# Nanobody design against a DUF982 domain-containing protein

This site on a DUF982 domain-containing protein from Hyphomicrobiales poses a problem of mixed chemistry. Across a strand, a helix and the adjoining loops, nonpolar isoleucine, methionine and valine side chains lie among arginines and other polar groups. A binder has to cover the greasy surface without burying charges or hydrogen-bonding groups that lack a partner.

Target sequence: MKRAIWDTPITLEDPVTGIMRTVKTVRQARSMLDRSWPAYHGSQYRRAEQICDDALKGGCDGTKARQAFIAAAVEAHFRLS

Starting nanobody: QVQLVESGGGLVQAGDSLRVSCAGSGFISRFWNTGWFRQAPGKEREFVASIDRDGLTSYADSVRGRFTISRDNAESMMYLQMNSLKPEDTAVYYCAAARHHTHNLYEEENVHYWGQGTQVTVSS

Predicted starting complex, target first:
Amino acid sequence: MKRAIWDTPITLEDPVTGIMRTVKTVRQARSMLDRSWPAYHGSQYRRAEQICDDALKGGCDGTKARQAFIAAAVEAHFRLS
Amino acid sequence: QVQLVESGGGLVQAGDSLRVSCAGSGFISRFWNTGWFRQAPGKEREFVASIDRDGLTSYADSVRGRFTISRDNAESMMYLQMNSLKPEDTAVYYCAAARHHTHNLYEEENVHYWGQGTQVTVSS
């Protein structure tokens, strides 16, 4: 069983605050969606919530969750590095 | 009563490394989000780094790539490893904690508990 540690961490820069966050796991991504996201929640945000939740339950592999999280971050205007 | 106590501050030269520690009385696991702020002379206190119970780390841009935050819930300790120190890193460093999982530590108003601070001085 793979814990959802991604081979390549995702580093995001908040476009308003400049705060840098490094996300290495599905659980960390889920935490960021909950606590560190803009107030507007678009369709990619909602998809990322669902896929991350499914991955944490063991329902799908973390690669889908990683890609869904990236799409949500792009929608929210985070800078990926 | 919750108390946060910093240690490990001191005087170092530019380019050196230093590790500051924060000890929490009681259960550090009660704090959802923990982190560090700093205040240089004549400046407002600013966010440095935070780590939550899930291990998600956040850093101010000014310390990116140089500072590493970590947390040891079993020992009720939080650490800030500071590498490649610069004179502009000179400040009093405060550990900080928030109880609620919905509160970020970037905003000072969300901090529920502060330490007393430890001085870090970086000479050129």
């Amino acid at each position: 069983m793979k814990r959802a540690i991604w081979d390549t961490p995702i580093t995001l820069e908040d476009p308003v605050t400049g705060i840098m966050r490094t996300v290495k796991t599905v659980r960390q991504a889920r935490s960021m969606l909950d606590r560190s996201w803009p107030a507007y929640h678009g369709s990619q945000y909602r998809r990322a919530e669902q896929i991350c939740d499914d991955a944490l339950k063991g329902g799908c592999d973390g690669t889908k969750a990683r890609q869904a999280f990236i799409a949500a971050a792009v929608e929210a205007h985070f800078r990926l590095s | 009563q919750v108390q946060l106590v910093e240690s490990g501050g001191g005087l170092v030269q530019a380019g050196d490394s230093l590790r500051v520690s924060c000890a929490g009385s009681g259960f550090i696991s009660r704090f959802w989000n923990t982190g560090w702020f700093r205040q240089a002379p004549g400046k407002e206190r600013e966010f440095v780094a935070s780590i939550d119970r899930d291990g998600l780390t956040s850093y101010a841009d000014s310390v990116r790539g140089r500072f590493t935050i970590s947390r040891d819930n079993a020992e009720s300790m939080m650490y800030l490893q500071m590498n490649s120190l610069k004179p502009e890193d000179t400040a009093v460093y405060y550990c900080a904690a928030a109880r609620h999982h919905t509160h970020n530590l970037y905003e000072e108003e969300n901090v529920h508990y502060w330490g007393q601070g430890t001085q870090v001085t970086v000479s050129s």

All structures and effects on binding described here are computed predictions, not measurements. Residues are numbered sequentially along each chain, not by an antibody scheme. Each variant is made from, and compared with, the best design so far, called the parent.

In the starting model, the nanobody's CDR2 loop lies against the target's strand and helix, with further contacts from CDR1, CDR3 and the framework.

## 1. Y106K

The CDR3 swap Y106K is disfavored by the calculation. In the parent, the tyrosine rests against target T17 and I19, while the lysine variant cannot be placed reliably. Losing the ring and adding a positive charge near target R21 may both contribute.

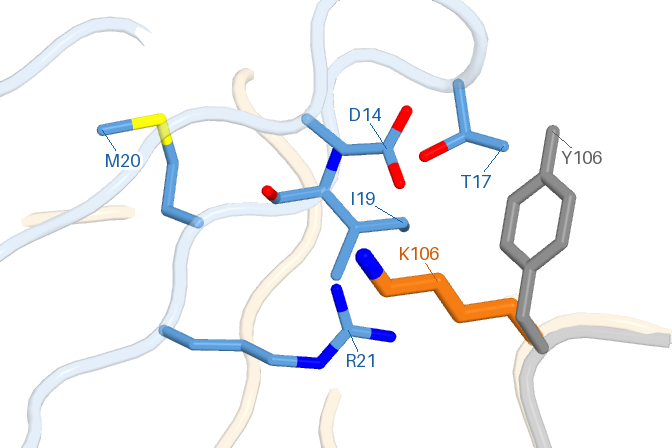
Y106K overlaid on the parent's pose near target T17, I19 and R21, with the old side chain gray, the new one orange and target residues blue. The close-ups each come from a single predicted structure, whose polar contacts are dashed; the discussion ignores those that don't recur across predictions.

## 2. L56N

The calculation disfavors L56N, in CDR2. The leucine nestles among target V23, Q28 and M32, spanning strand and helix. No dependable pose emerges with asparagine, which is similar in size but polar. Its amide probably gives up water without finding enough hydrogen bonds on this largely nonpolar patch.

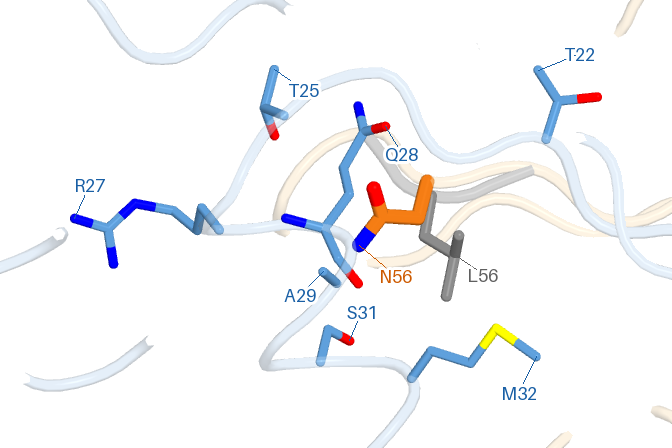
L56N laid onto the parent's pose, with target Q28, S31 and M32.

## 3. L56Y and S58N

Together, the CDR2 swaps L56Y and S58N are disfavored. They replace both the leucine that touches target V23, Q28 and M32 and the serine that hydrogen-bonds to target R21. The variant's position is uncertain. Both new side chains are larger and might crowd the interface, but their effects cannot be separated.

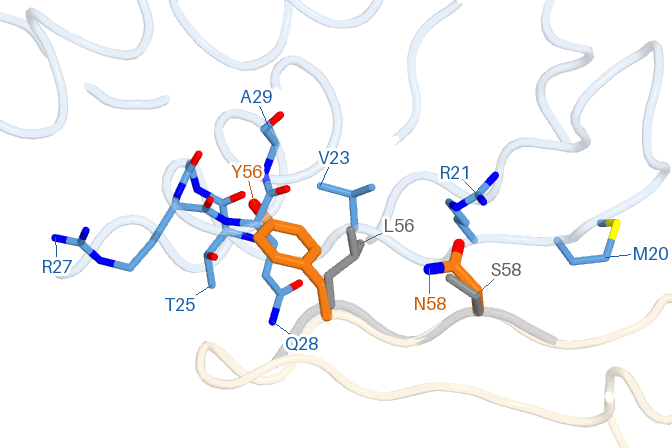
L56Y and S58N on the parent's pose, beside target R21, V23 and Q28.

## 4. L56Y and S58Q

Pairing L56Y with S58Q is also disfavored. Glutamine reaches farther than asparagine and could in principle take over the serine's hydrogen bond to target R21, but the model finds no convincing arrangement. The tyrosine shared with the previous variant is a plausible cause, though neither pair isolates it.

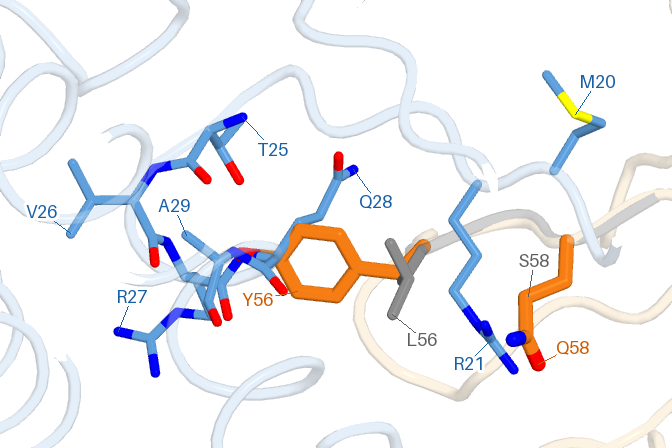
L56Y and S58Q on the parent's pose, near target M20, R21 and Q28.

## 5. D52P

D52P, in CDR2, is disfavored relative to the parent. The aspartate hydrogen-bonds to target S31 and forms a salt bridge with target R35. Proline's side chain can do neither, and its ring restricts the backbone. Either effect could explain why this variant has no well-defined placement.

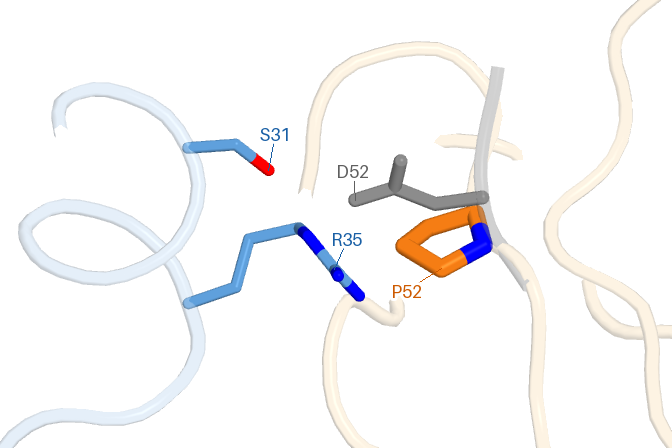
D52P overlaid on the parent's pose, with target S31 and R35.

## 6. D54Q and L56S

The calculation disfavors the CDR2 combination of D54Q and L56S. In the parent, D54 lies against target R27 and S31 and makes a backbone hydrogen bond with target Q28, which binder L56 also touches. The new contacts cannot be trusted. Glutamine removes a negative charge beside an arginine and serine removes nonpolar bulk, so either swap could be responsible.

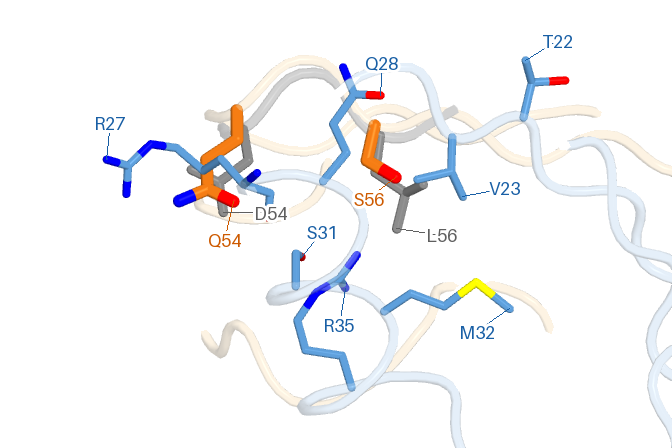
D54Q and L56S on the parent's pose, among target V23, R27, Q28, S31 and M32.

## 7. Y106G

Y106G, which strips the side chain from this CDR3 position, is disfavored. Glycine has nothing to lay against target T17 and I19 in place of the ring, and the predicted pose is unreliable. Since no charge is added, the result suggests that the side-chain contact matters, although a more flexible loop could also be costly.

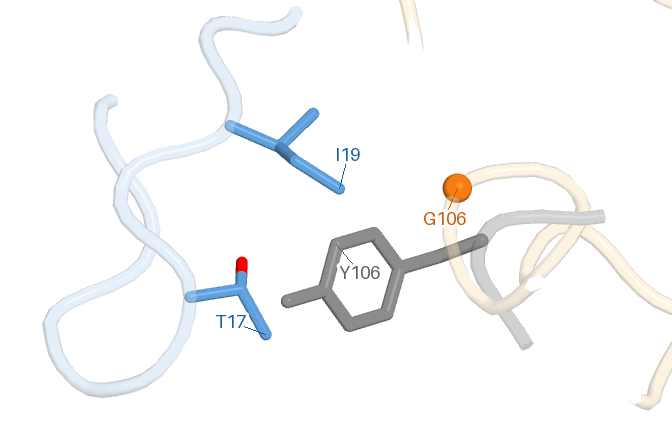
Y106G beside target T17 and I19.

## 8. L56D

With L56D in CDR2, the variant is disfavored. The model cannot place it with confidence, but in the parent's arrangement a carboxylate would sit where leucine meets target V23 and M32. Shielding a charge from water there is probably expensive, even on a target with several arginines nearby.

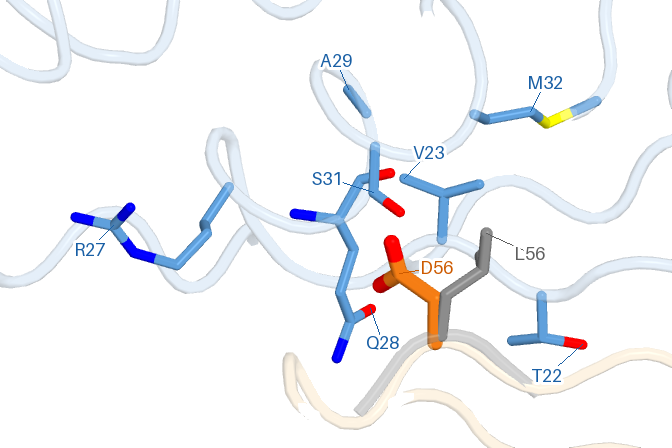
L56D laid onto the parent's pose, with target V23, Q28 and M32.

## 9. L56F

The calculation disfavors L56F as well. Phenylalanine keeps the position nonpolar, yet no clear pose replaces the leucine's fit against target V23, Q28 and M32. Taken with the asparagine and aspartate results, this suggests that the patch selects for shape as well as hydrophobicity.

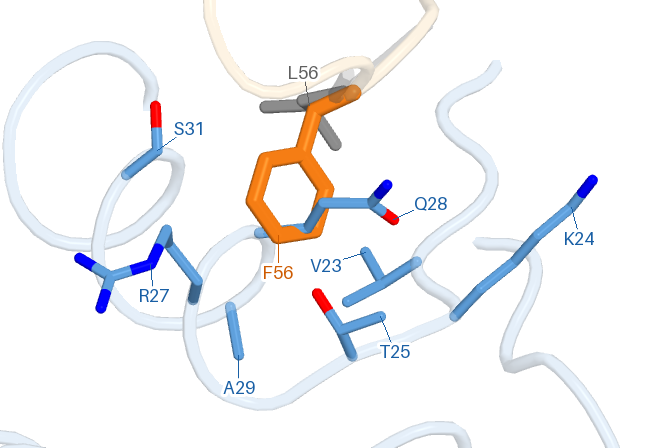
L56F on the parent's pose, near target V23, Q28 and S31.

## 10. Y106R

Y106R, in CDR3, is disfavored, so the starting design remains the parent. Arginine has a long chain and a flat end that might cover target T17 and I19 as tyrosine does, but no reliable complex results. As with lysine, repulsion from target R21 is a reasonable guess.

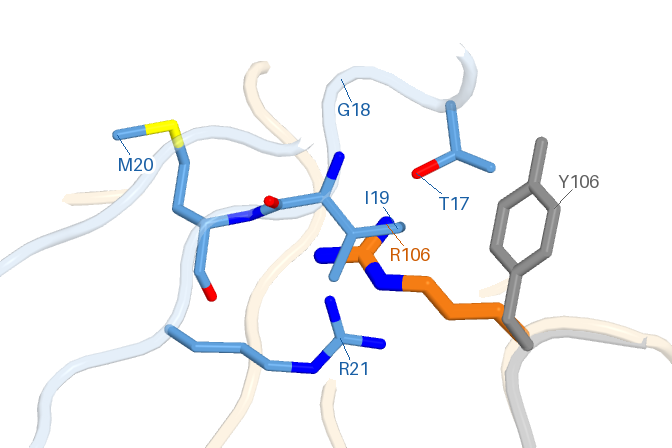
Y106R overlaid on the parent's pose, with target T17, I19 and R21.

## 11. L105Y

The CDR3 swap L105Y is favored by the calculation and is carried forward. Neither leucine nor tyrosine keeps a consistent contact with the target, so direct interactions do not explain the gain.

The changes appear elsewhere. Binder H103 gains a hydrogen bond to the backbone of target D34, and binder N104 bonds backbone to backbone with target R35, while binder W32 loses its contact with that arginine. The tyrosine may act by shifting how CDR3 sits.

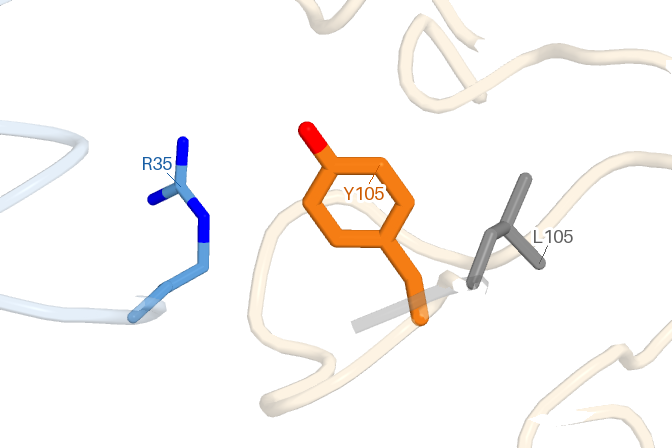
L105Y shown with target R35.

## 12. R53W and D54W

The CDR2 pair R53W and D54W is strongly disfavored against the new parent. Binder R53 sits close to target R35, a like-charge pairing that might seem worth removing. Binder D54, however, touches target R27 and shares a backbone hydrogen bond with target Q28. The variant has no trustworthy pose. Two adjacent tryptophans may overcrowd the loop, or the lost acid may matter, and neither swap can be blamed alone.

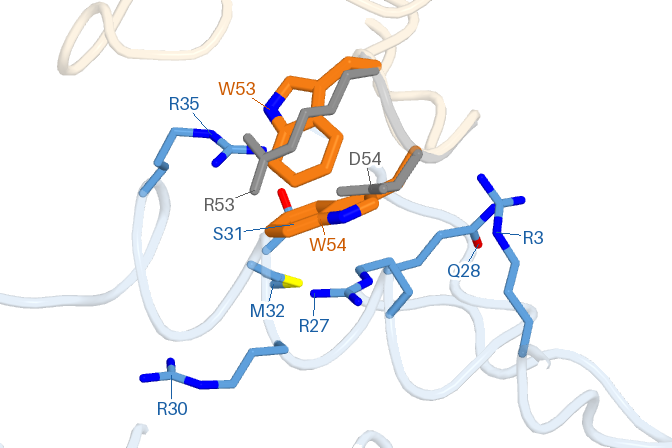
R53W and D54W on the parent's pose, near target R27, Q28 and R35.

## 13. T57E

The calculation favors T57E, in CDR2, which joins L105Y in the parent. Position 57 keeps its main-chain hydrogen bond with the backbone of target T22, and the glutamate adds a salt bridge to target K24. That added charge pair probably accounts for the gain, which comes even though the hydrogen bonds from binder H103 and N104 to target D34 and R35 disappear.

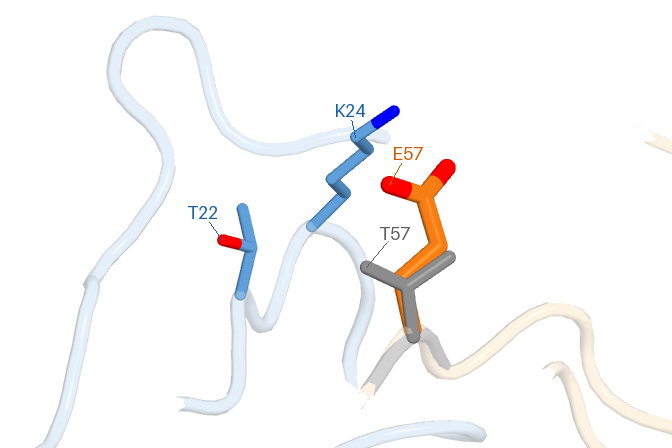
T57E beside target T22 and K24.

## 14. Y106E

Y106E, in CDR3, is neither favored nor disfavored, and the parent keeps its tyrosine. Glutamate still lies against target I19, gives up target T17 and forms a salt bridge with target R21. The charge pair seems to compensate for the lost ring. This fits the poorer showing of lysine, arginine and glycine, although those were tested on an earlier parent.

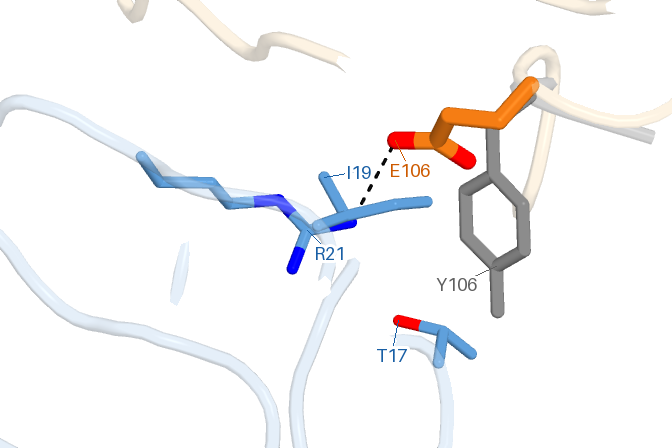
Y106E with target T17, I19 and R21.

## 15. W32Y and H103R

The calculation is roughly indifferent to W32Y in CDR1 combined with H103R in CDR3, and the parent is unchanged. Binder W32 has no persistent target contact at this stage, whereas Y32 leans on target R35 and hydrogen-bonds to it. Binder H101 also gains contact with R35. Meanwhile, H103's packing against that arginine gives way to glancing contacts between binder R103 and target R35, S36 and W37. Gains and losses may cancel.

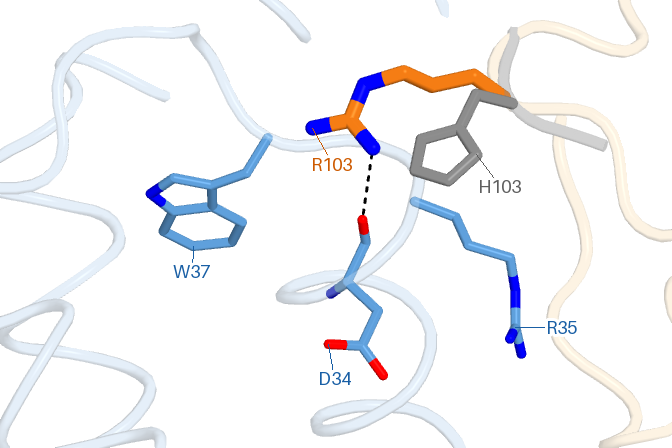
H103R near target D34, R35 and W37.

## 16. H101E and H103R

Together, the CDR3 swaps H101E and H103R are favored, and both are kept. Position 101 only grazes target R35 before and after. At position 103, the histidine's packing against R35 is replaced by hydrogen bonds from arginine to the backbone of target D34 and W37. Binder N104 regains its backbone bond with target R35, and binder S58 gains packing against target R21.

Arginine is well suited to donating hydrogen bonds to exposed carbonyls at the end of a helix. However, H103R brings no net gain alongside W32Y, and neither swap here is tested alone. E101 may help by offsetting the added positive charge, but the credit belongs to the pair.

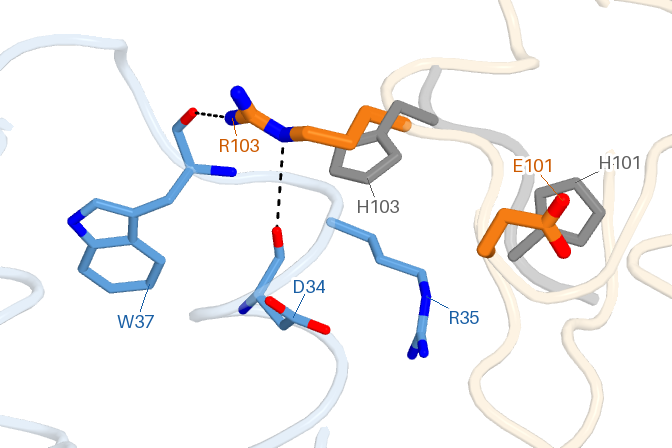
H101E and H103R near target D34, R35 and W37.

## The resulting design

The best design is variant 16, which carries T57E, H101E, H103R and L105Y. The calculation strongly favors it over the start, and its predicted interface is of moderate confidence.

Final sequence: QVQLVESGGGLVQAGDSLRVSCAGSGFISRFWNTGWFRQAPGKEREFVASIDRDGLESYADSVRGRFTISRDNAESMMYLQMNSLKPEDTAVYYCAAARHETRNYYEEENVHYWGQGTQVTVSS

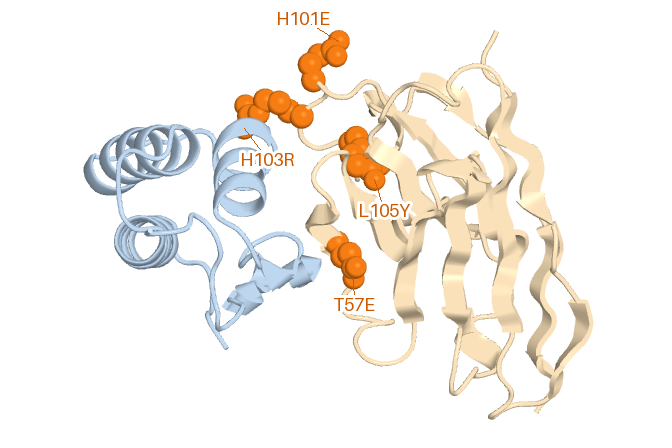
The whole final complex, with the target pale blue, the binder pale orange and side chains that differ from the start as orange spheres.

## What this target wants from a binder

The predictions favor an interface centered on CDR2. Binder L56 fits among target R21, V23, Q28 and M32, and leucine is preferred to every replacement tried. Small polar side chains surround it: binder D52 hydrogen-bonds to target S31, D54 lies against target R27 and S31, and S58 bonds to target R21. Binder Y59 pairs its backbone with that of target M20, while framework F47 and R64 cover target I19 and M20, respectively.

In CDR3, position 106 suits a side chain that covers target I19 without adding positive charge, with tyrosine and glutamate faring about equally. The calculation favors binder R103 together with E101, in a loop where H100, R103 and N104 hydrogen-bond to the target stretch from D34 to W37. Binder Y105 appears to help indirectly.

Glutamate is favored at binder position 57, although its salt bridge to target K24 is not among the final model's main contacts, nor is the one from binder D52 to target R35. Individual charge pairs therefore deserve some caution.

The predictions argue against polar, acidic or aromatic replacements for binder L56, proline at 52, and glycine or a basic residue at 106. The largest predicted penalty comes from placing tryptophans at both 53 and 54.